Designing a minibinder against a DUF4258 domain-containing protein

The target is a DUF4258 domain-containing protein from Phycisphaerae.

Target sequence: MRGMDAKARRALRTIRGCVRSERYIVLPHFTQQMDRRGLFWPDVLAVLDDPAEVKAQGFDRFSRRKWILTGTAADGLGVEIVCVLDVDERGEVTVFITIY

Starting binder: MTLAERARRLRAEIDEVGRRMEEAKRNPPPMSPEARERLQKKLRQDLLAVRWGKGEVDRAEASGDPDNLEAALNLMEGIIPHFREILEEIYPQ

Co-folded model of the target and the binder:
Amino acid sequence: MRGMDAKARRALRTIRGCVRSERYIVLPHFTQQMDRRGLFWPDVLAVLDDPAEVKAQGFDRFSRRKWILTGTAADGLGVEIVCVLDVDERGEVTVFITIY
Amino acid sequence: MTLAERARRLRAEIDEVGRRMEEAKRNPPPMSPEARERLQKKLRQDLLAVRWGKGEVDRAEASGDPDNLEAALNLMEGIIPHFREILEEIYPQ
Repeated sequence: MRGMDAKARRALRTIRGCVRSERYIVLPHFTQQMDRRGLFWPDVLAVLDDPAEVKAQGFDRFSRRKWILTGTAADGLGVEIVCVLDVDERGEVTVFITIY
Repeated sequence: MTLAERARRLRAEIDEVGRRMEEAKRNPPPMSPEARERLQKKLRQDLLAVRWGKGEVDRAEASGDPDNLEAALNLMEGIIPHFREILEEIYPQ
């Protein structure tokens, strides 16, 4: 992950950890966009495994940092995943908001 | 209806769905081992979303900003039907 700053690298590690431990939430809009694009969960996993870019993109209405992960679906099309990192009583949770 | 009334109703719906999902986890209907594993995984993730959603409503109310509360309620009103769909697949009728 060359060119990625330390905060982005930590965010990616956290997101991957959340996915691996099944501590993630997929919002209905994310699912709707996947259906519209013909994308499946393995496409999301492919981006997480080798993203072209991980960038901070502002904050949500509760001051949680939004992250964009850019990569490629299995069919070669470009994909942008938008998520936030949250914390509950048991630890870190990733919330997948939308996908372009 | 007021935002406070919407919030109270929605919390009751979230609690009901969460309770039914917890029961389904504890006492799943008869099914193949493969189907049971898929169901348990789905319920675990949906319960995480249920608990997170309650937290979103709580944070929005605590903020004192009615726009935040309305946004959280709109979000959760969109999510609840998906939780009911899985429960109806498990327990038709």

All structures and binding effects described here are computed predictions, and none was measured.

1. The first variant combined L48E, E56M and L75I. In the binder's second helix, L48 lay against target R23, Y24, I25 and V93, and E56 formed a salt bridge with target R64. L75, in the third helix, grazed target L27. With these mutations applied, predicted binding was greatly reduced, and the starting design was kept. No reliable pose emerged. Putting a charge on a largely hydrophobic patch and removing a salt bridge could both have been costly.

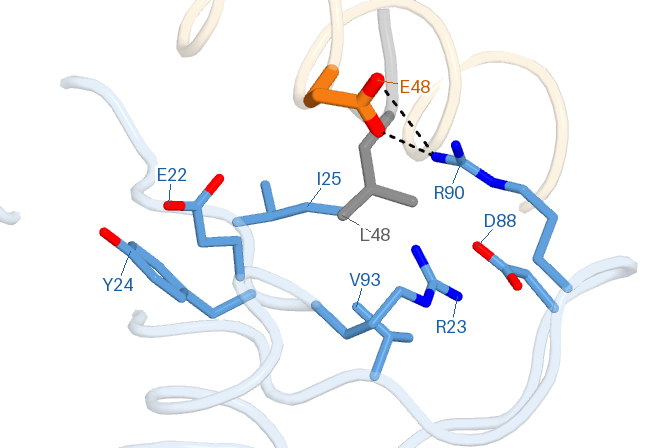
L48E beside target R23, Y24, I25 and V93, with the old side chain gray, the new one orange and target residues blue. The close-ups each come from a single predicted structure, whose polar contacts are dashed; only those that persist from model to model count as bonds in the text.

2. Next came L48Y, N68K and G78H. L48 covered the patch around target I25, while in the third helix N68 rested on target R61 and G78 brushed target P28. Relative to the starting design, the set was likely very detrimental to binding, and it was dropped. The binder could not be placed with confidence. Tyrosine and histidine may have been too bulky, and lysine may have repelled target R61.

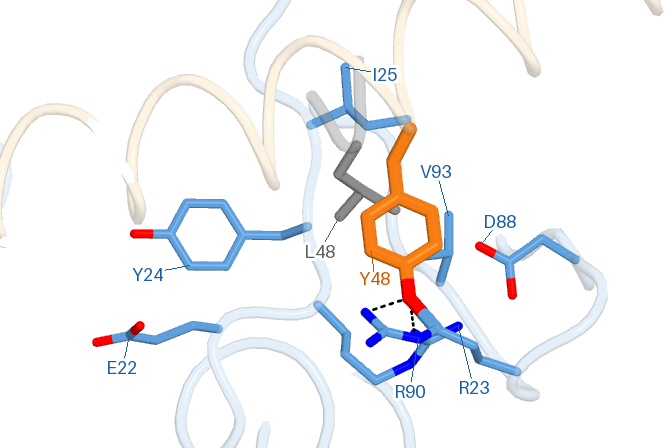
L48Y with target R23, Y24, I25 and V93.

3. W52Y and R59E both changed the second helix. W52 packed against target I25, L27 and V95 and hydrogen-bonded to target D86. R59 lay on target F62 and paired with target D86. The takeaway was that predicted binding deteriorated sharply, so neither was kept. With no dependable pose, the reasons are inferred: tyrosine offers less hydrophobic surface than tryptophan, and glutamate would turn an attraction to target D86 into repulsion.

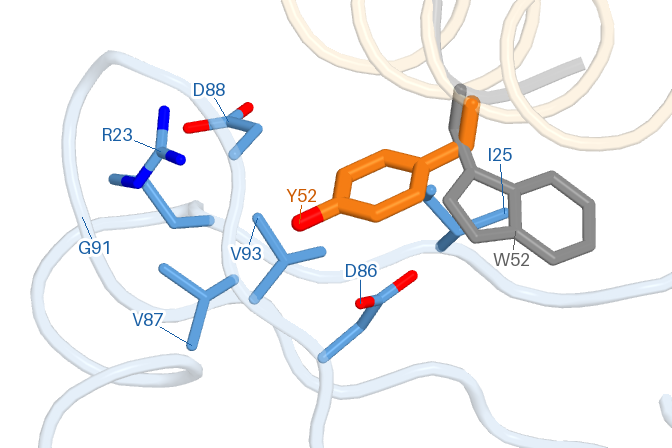
W52Y laid onto the earlier design's pose, with target I25, D86 and V93.

4. This variant paired E56D with N68D. E56 bridged to target R64 while sitting near the like-charged target D86, and N68 touched target R61. Owing to the pair, the complex was predicted to weaken greatly, and the starting design stayed. The pose was too uncertain to interpret. Aspartates near target arginines look sensible on paper, but charge matching alone apparently did not suffice.

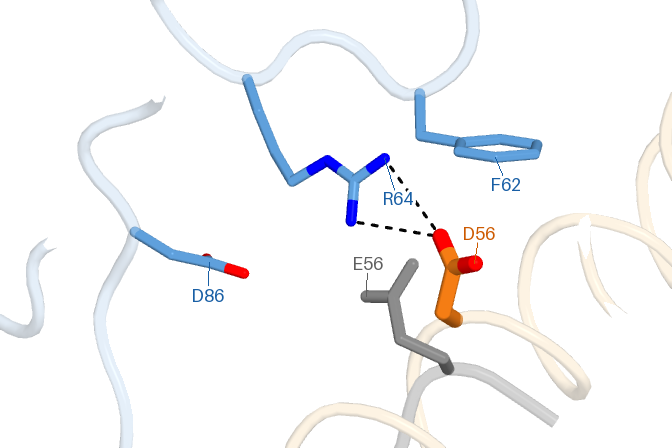
E56D with target F62, R64 and D86.

5. M21L, G78S and I79M went in together. M21, in the first helix, had no lasting target contact, G78 skimmed target P28, and I79 packed against that proline. With these applied, binding was presumably enhanced, and this became the best design so far. M79 stayed on target P28 and binder F83 joined it, while L21 and S78 made no regular contact. Binder Q45 traded its hydrogen bond to target Y24 for bonds to the backbone of target Y24 and V26, and binder K41 let go of target E22. Flexible methionine may have helped the helix settle, and serine is more helix-friendly than glycine, but no mutation was isolated.

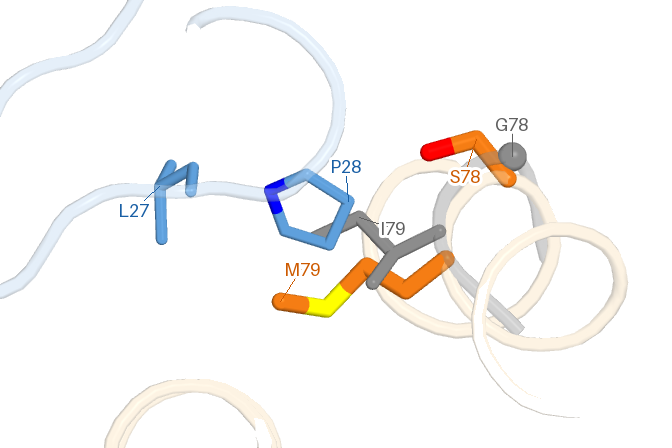
I79M and G78S near target L27 and P28, with the old binder laid onto the new pose.

6. E56D was then combined with H82Y. E56 now touched target F62 as well as pairing with target R64, and H82, in the third helix, lay against target P28 and Q32. Relative to the best design so far, the pair was likely neutral for binding and was not adopted. Both new residues kept those partners, and D56 no longer crowded target D86. Shortening the acid therefore seemed tolerable here, which cast suspicion on N68D in variant 4.

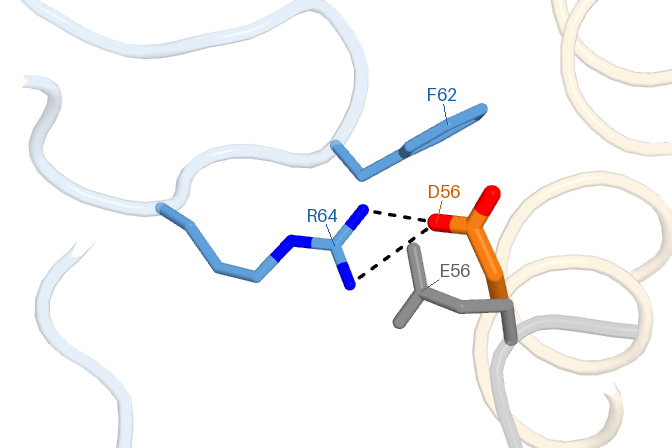
E56D with target F62 and R64.

7. Another variant joined E56D to R59S. Both old residues touched target F62, with E56 bridging to target R64 and R59 to target D86. The verdict was a steep deterioration in predicted binding, and the pair was discarded. D56 paired with target R61 and R64, but S59 kept only the contact with target F62. The pose shifted, and binder Q45 and N68 lost hydrogen bonds. Since E56D had been tolerated in variant 6, losing the arginine's salt bridge was the likelier cause.

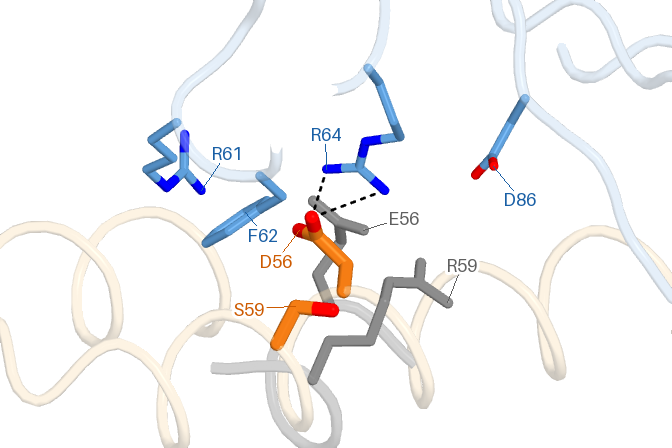
E56D and R59S with target R61, F62, R64 and D86.

8. R36Y, in the second helix, was tried with E85R, in the third. Neither old residue touched the target consistently. Owing to these mutations, the complex was predicted to strengthen, and both were carried forward. Y36 remained off the interface and R85 only grazed target Q32, so the contacts explain little. A change in the binder's own stability or charge distribution is possible.

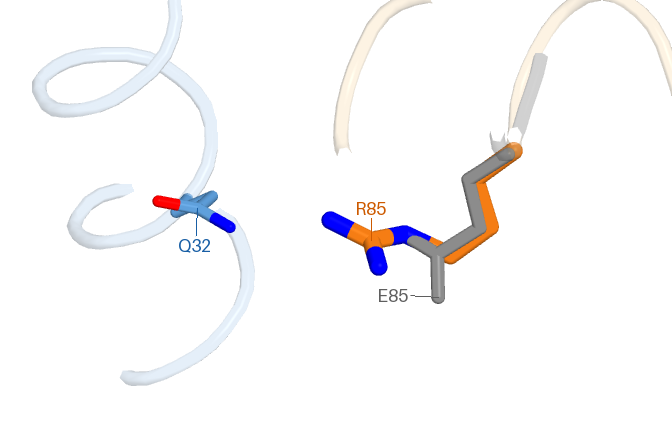
E85R with target Q32.

9. The next pair was R51H and N68Q. R51, in the second helix, had a salt bridge to target E89, and N68 rested on target R61. With both applied, binding was presumably reduced, and variant 8 remained the best design so far. H51 merely brushed target D88, while the longer Q68 reached target R61 and F62. Binder K41 regained target E22, but binder Q45 lost its bonds to the target backbone and binder F83 left target P28. Those losses, along with the bridge to target E89, may have outweighed the gains.

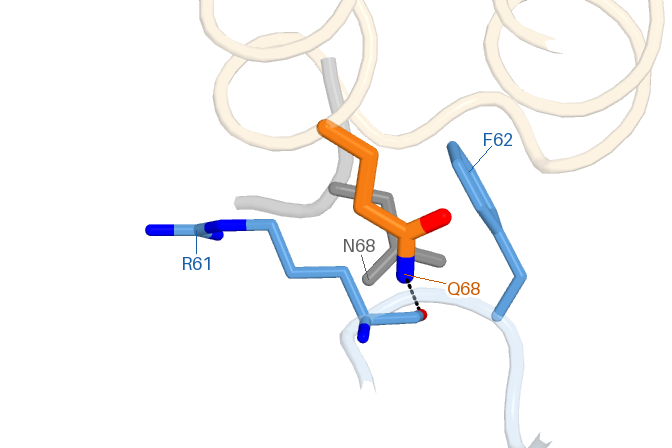
N68Q with target R61 and F62.

10. Here E56D accompanied R85N. E56 paired with target R61 and R64 and touched target F62, while R85 lightly met target Q32. Against the best design so far, the combination was likely detrimental to binding and was left behind. D56 kept the same partners, N85 had no persistent contact, and binder R59 slipped off target F62. Given variants 6 and 8, R85 may have been useful, though the aspartate could also have disturbed its neighbor R59.

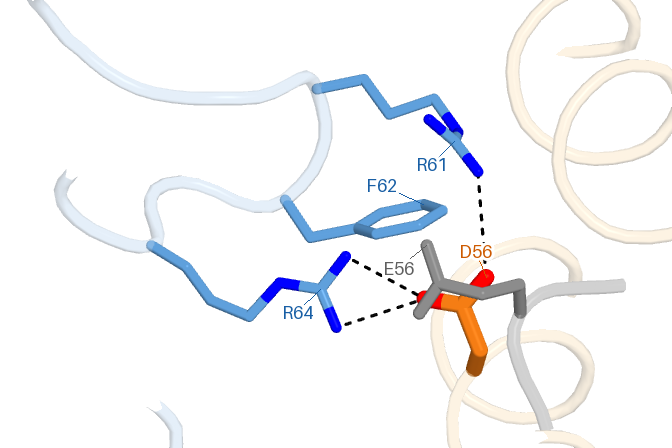
E56D with target R61, F62 and R64.

11. R44L, N68D and F83M followed. R44, in the second helix, sat near the like-charged target R90, N68 lay on target R61, and F83 lay on target P28. The upshot was that predicted binding deteriorated severely, so none was retained. L44 made no regular contact, while D68 and M83 kept their partners. D68 formed no salt bridge with target R61, however, and binder R51 and Q45 lost their pairing with target E89 and packing on target Y24, respectively. Both variants carrying N68D had now fared badly, suggesting that the neutral amide suited this spot better.

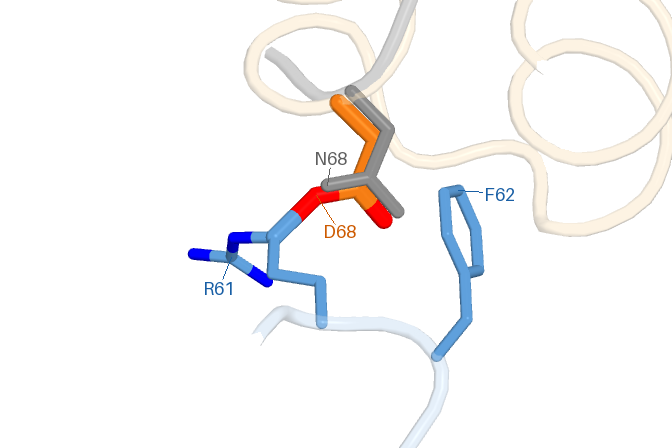
N68D with target R61 and F62.

12. L48I was paired with N68S. In the best design so far, L48 packed against target I25 and N68 against target R61. Owing to the pair, the complex was expected to weaken, and it was set aside. I48 touched target R23, I25 and V93, and S68 hydrogen-bonded to target R61, yet binder Q45 lost its bonds to the target backbone and binder H82 left target P28. Isoleucine branches close to the backbone and may have seated the helix less well, despite its wider contacts.

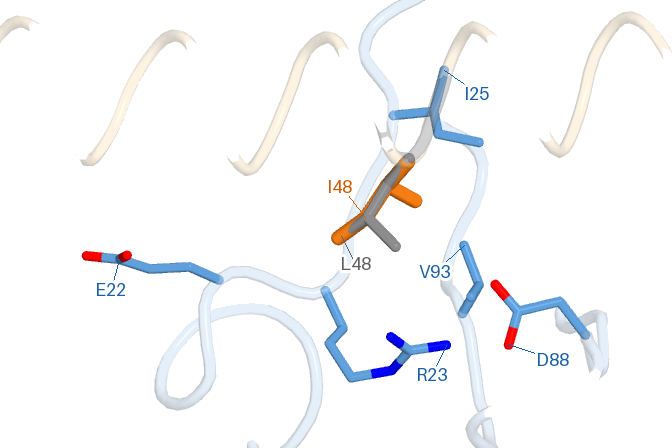
L48I near target R23, I25 and V93, with the old binder laid onto the new pose.

13. This variant carried L48V, W52A and H82L. L48 and W52 shared target I25, W52 also reached target L27, V95 and D86, and H82 touched target P28. With these applied, predicted binding was drastically reduced, and the set was rejected. No trustworthy pose was found. Shrinking residues 48 and 52 together probably hollowed out the hydrophobic center of the interface, and alanine cannot supply tryptophan's hydrogen bond.

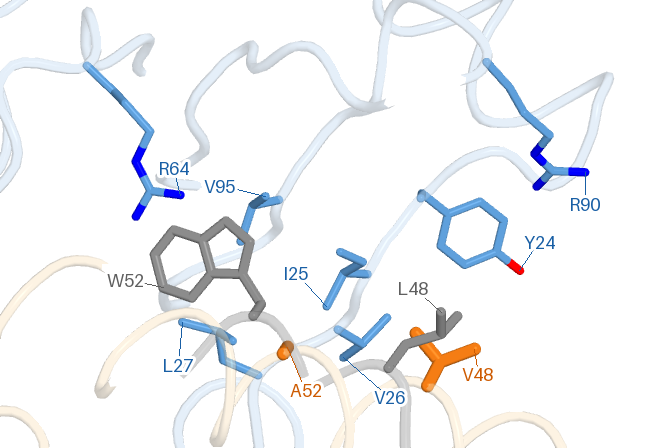
W52A and L48V with target Y24, I25, L27 and V95.

14. A49I and R51V changed the middle of the second helix. A49 lightly touched the target stretch from I25 to P28, and R51 bridged to target E89. Relative to the best design so far, they were likely highly detrimental to binding and were not kept. I49 packed on target I25, but V51 had no lasting contact, binder Q45 lost its bond to the backbone of target V26, and binder F83 left target P28. Isoleucine may have been too large for the gap, and both new residues favor helices less than the old ones.

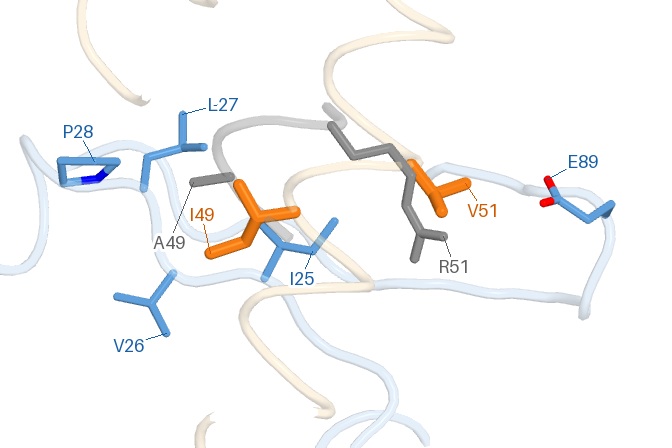
A49I and R51V with target I25, V26, L27, P28 and E89.

15. D46N, in the second helix, came with P81A, in the third. Neither old residue had a regular target contact. The takeaway was that predicted binding improved, making this the best design so far. The new residues also stayed off the target. Binder K41, L48 and A49 gained packing on target E22, R23 and I25, respectively, while binder R51 lost target E89, binder H82 lost target P28, and binder Q45 lost its bond to target V26. Replacing proline may have regularized the third helix, though removing the aspartate's charge could equally have helped.

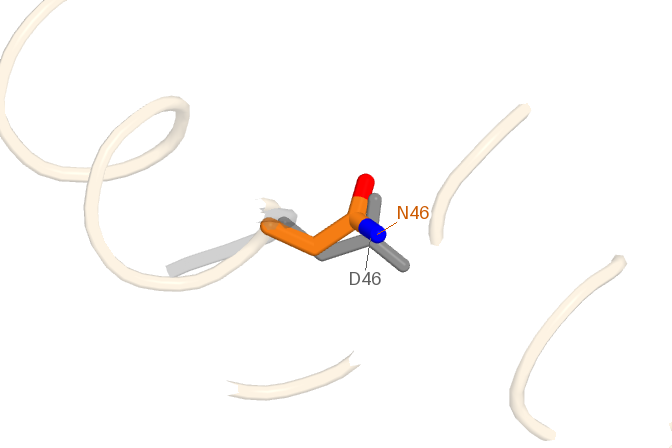
D46N, with the old binder laid onto the new pose and no target residue close enough to draw.

16. E56D, R59N and L75N were tested together. E56 and R59 lay on target F62 and paired with target R64 and D86, respectively, while L75 packed against target L27. Owing to these mutations, the complex was predicted to weaken dramatically, and variant 15 stayed in place. There was no credible pose. Asparagine probably could replace neither the charge at position 59 nor the hydrophobic contact at 75.

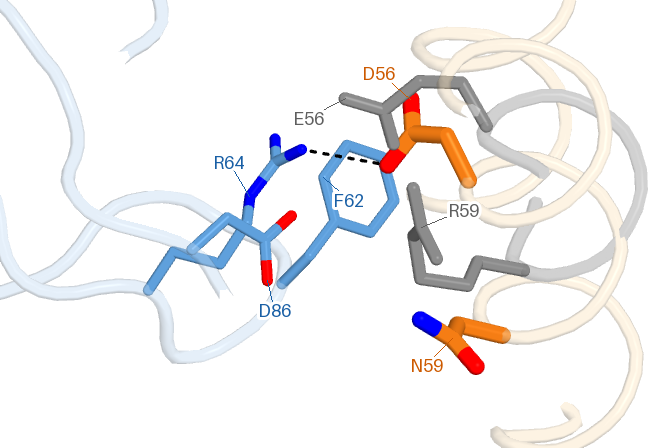
E56D and R59N with target F62, R64 and D86.

17. L48I and N68S returned on the newer background, where L48 covered target R23, Y24, I25 and V93, and N68 hydrogen-bonded to target R61. With the pair applied, binding was presumably much reduced, and it was not carried forward. S68 preserved the hydrogen bond, but I48 packed only on target I25. Together with variant 12, this suggested that leucine's shape mattered, although the serine's share remained unknown.

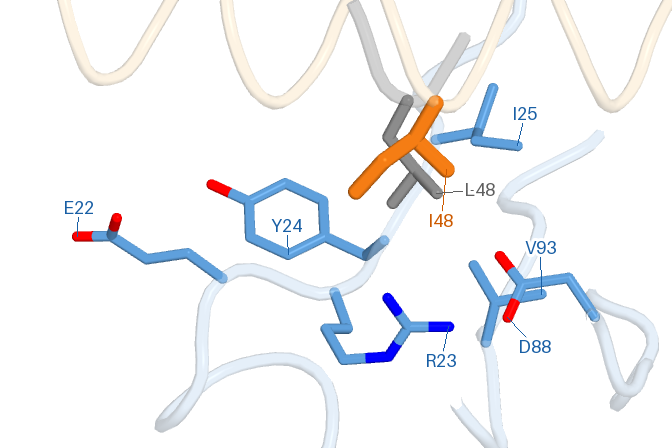
L48I with target R23, Y24, I25 and V93.

18. R38E and G53A altered second-helix residues that had no consistent target contact. Relative to the best design so far, they were likely neutral for binding and were not adopted. E38 and A53 also stayed clear of the target, which may explain why even a charge reversal made little difference.

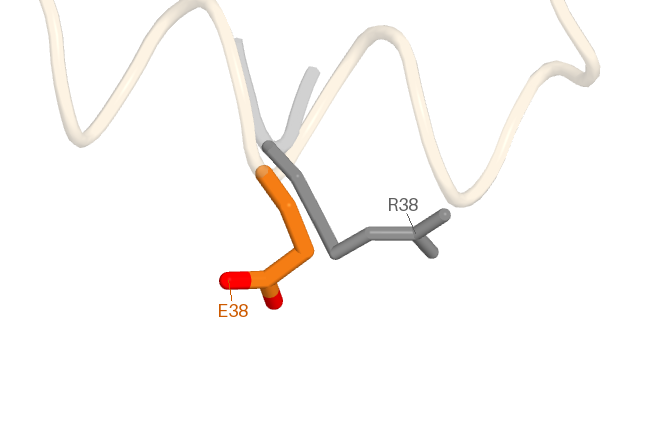
R38E, with no target residue close enough to draw.

The best design overall was variant 15, carrying M21L, R36Y, D46N, G78S, I79M, P81A and E85R. Its modelled interface was confident, and it was predicted to bind far better than the starting design.

Final binder: MTLAERARRLRAEIDEVGRRLEEAKRNPPPMSPEAYERLQKKLRQNLLAVRWGKGEVDRAEASGDPDNLEAALNLMESMIAHFRRILEEIYPQ

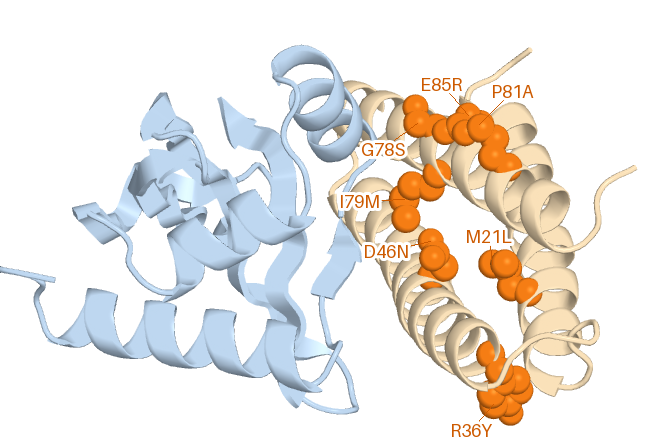
The final complex, with the target pale blue, the binder pale orange and side chains that differ from the start as orange spheres.

The predictions favored a hydrophobic center on the target's strands: binder L48 on target Y24, I25 and V93, binder W52 on target I25, L27 and V95 with a hydrogen bond to target D86, and a small alanine at binder position 49. Around it, they favored binder R59 against target D86, an acid at binder position 56 against target R64, and neutral binder N68 beside target R61. In the final model, binder K41 and R44 also paired with target E22, binder Q45 lay on target Y24, and binder L75, S78 and M79 covered target L27 and P28.

Every variant that replaced binder L48, W52, R59 or N68 was predicted to bind worse, as were those that changed A49, R51 or L75. These mutations always came in combination, so individual blame is uncertain. The predictions favored leaving those positions alone, avoiding charge or altered shape in the hydrophobic center, and seeking gains in the third helix and at positions that do not touch the target.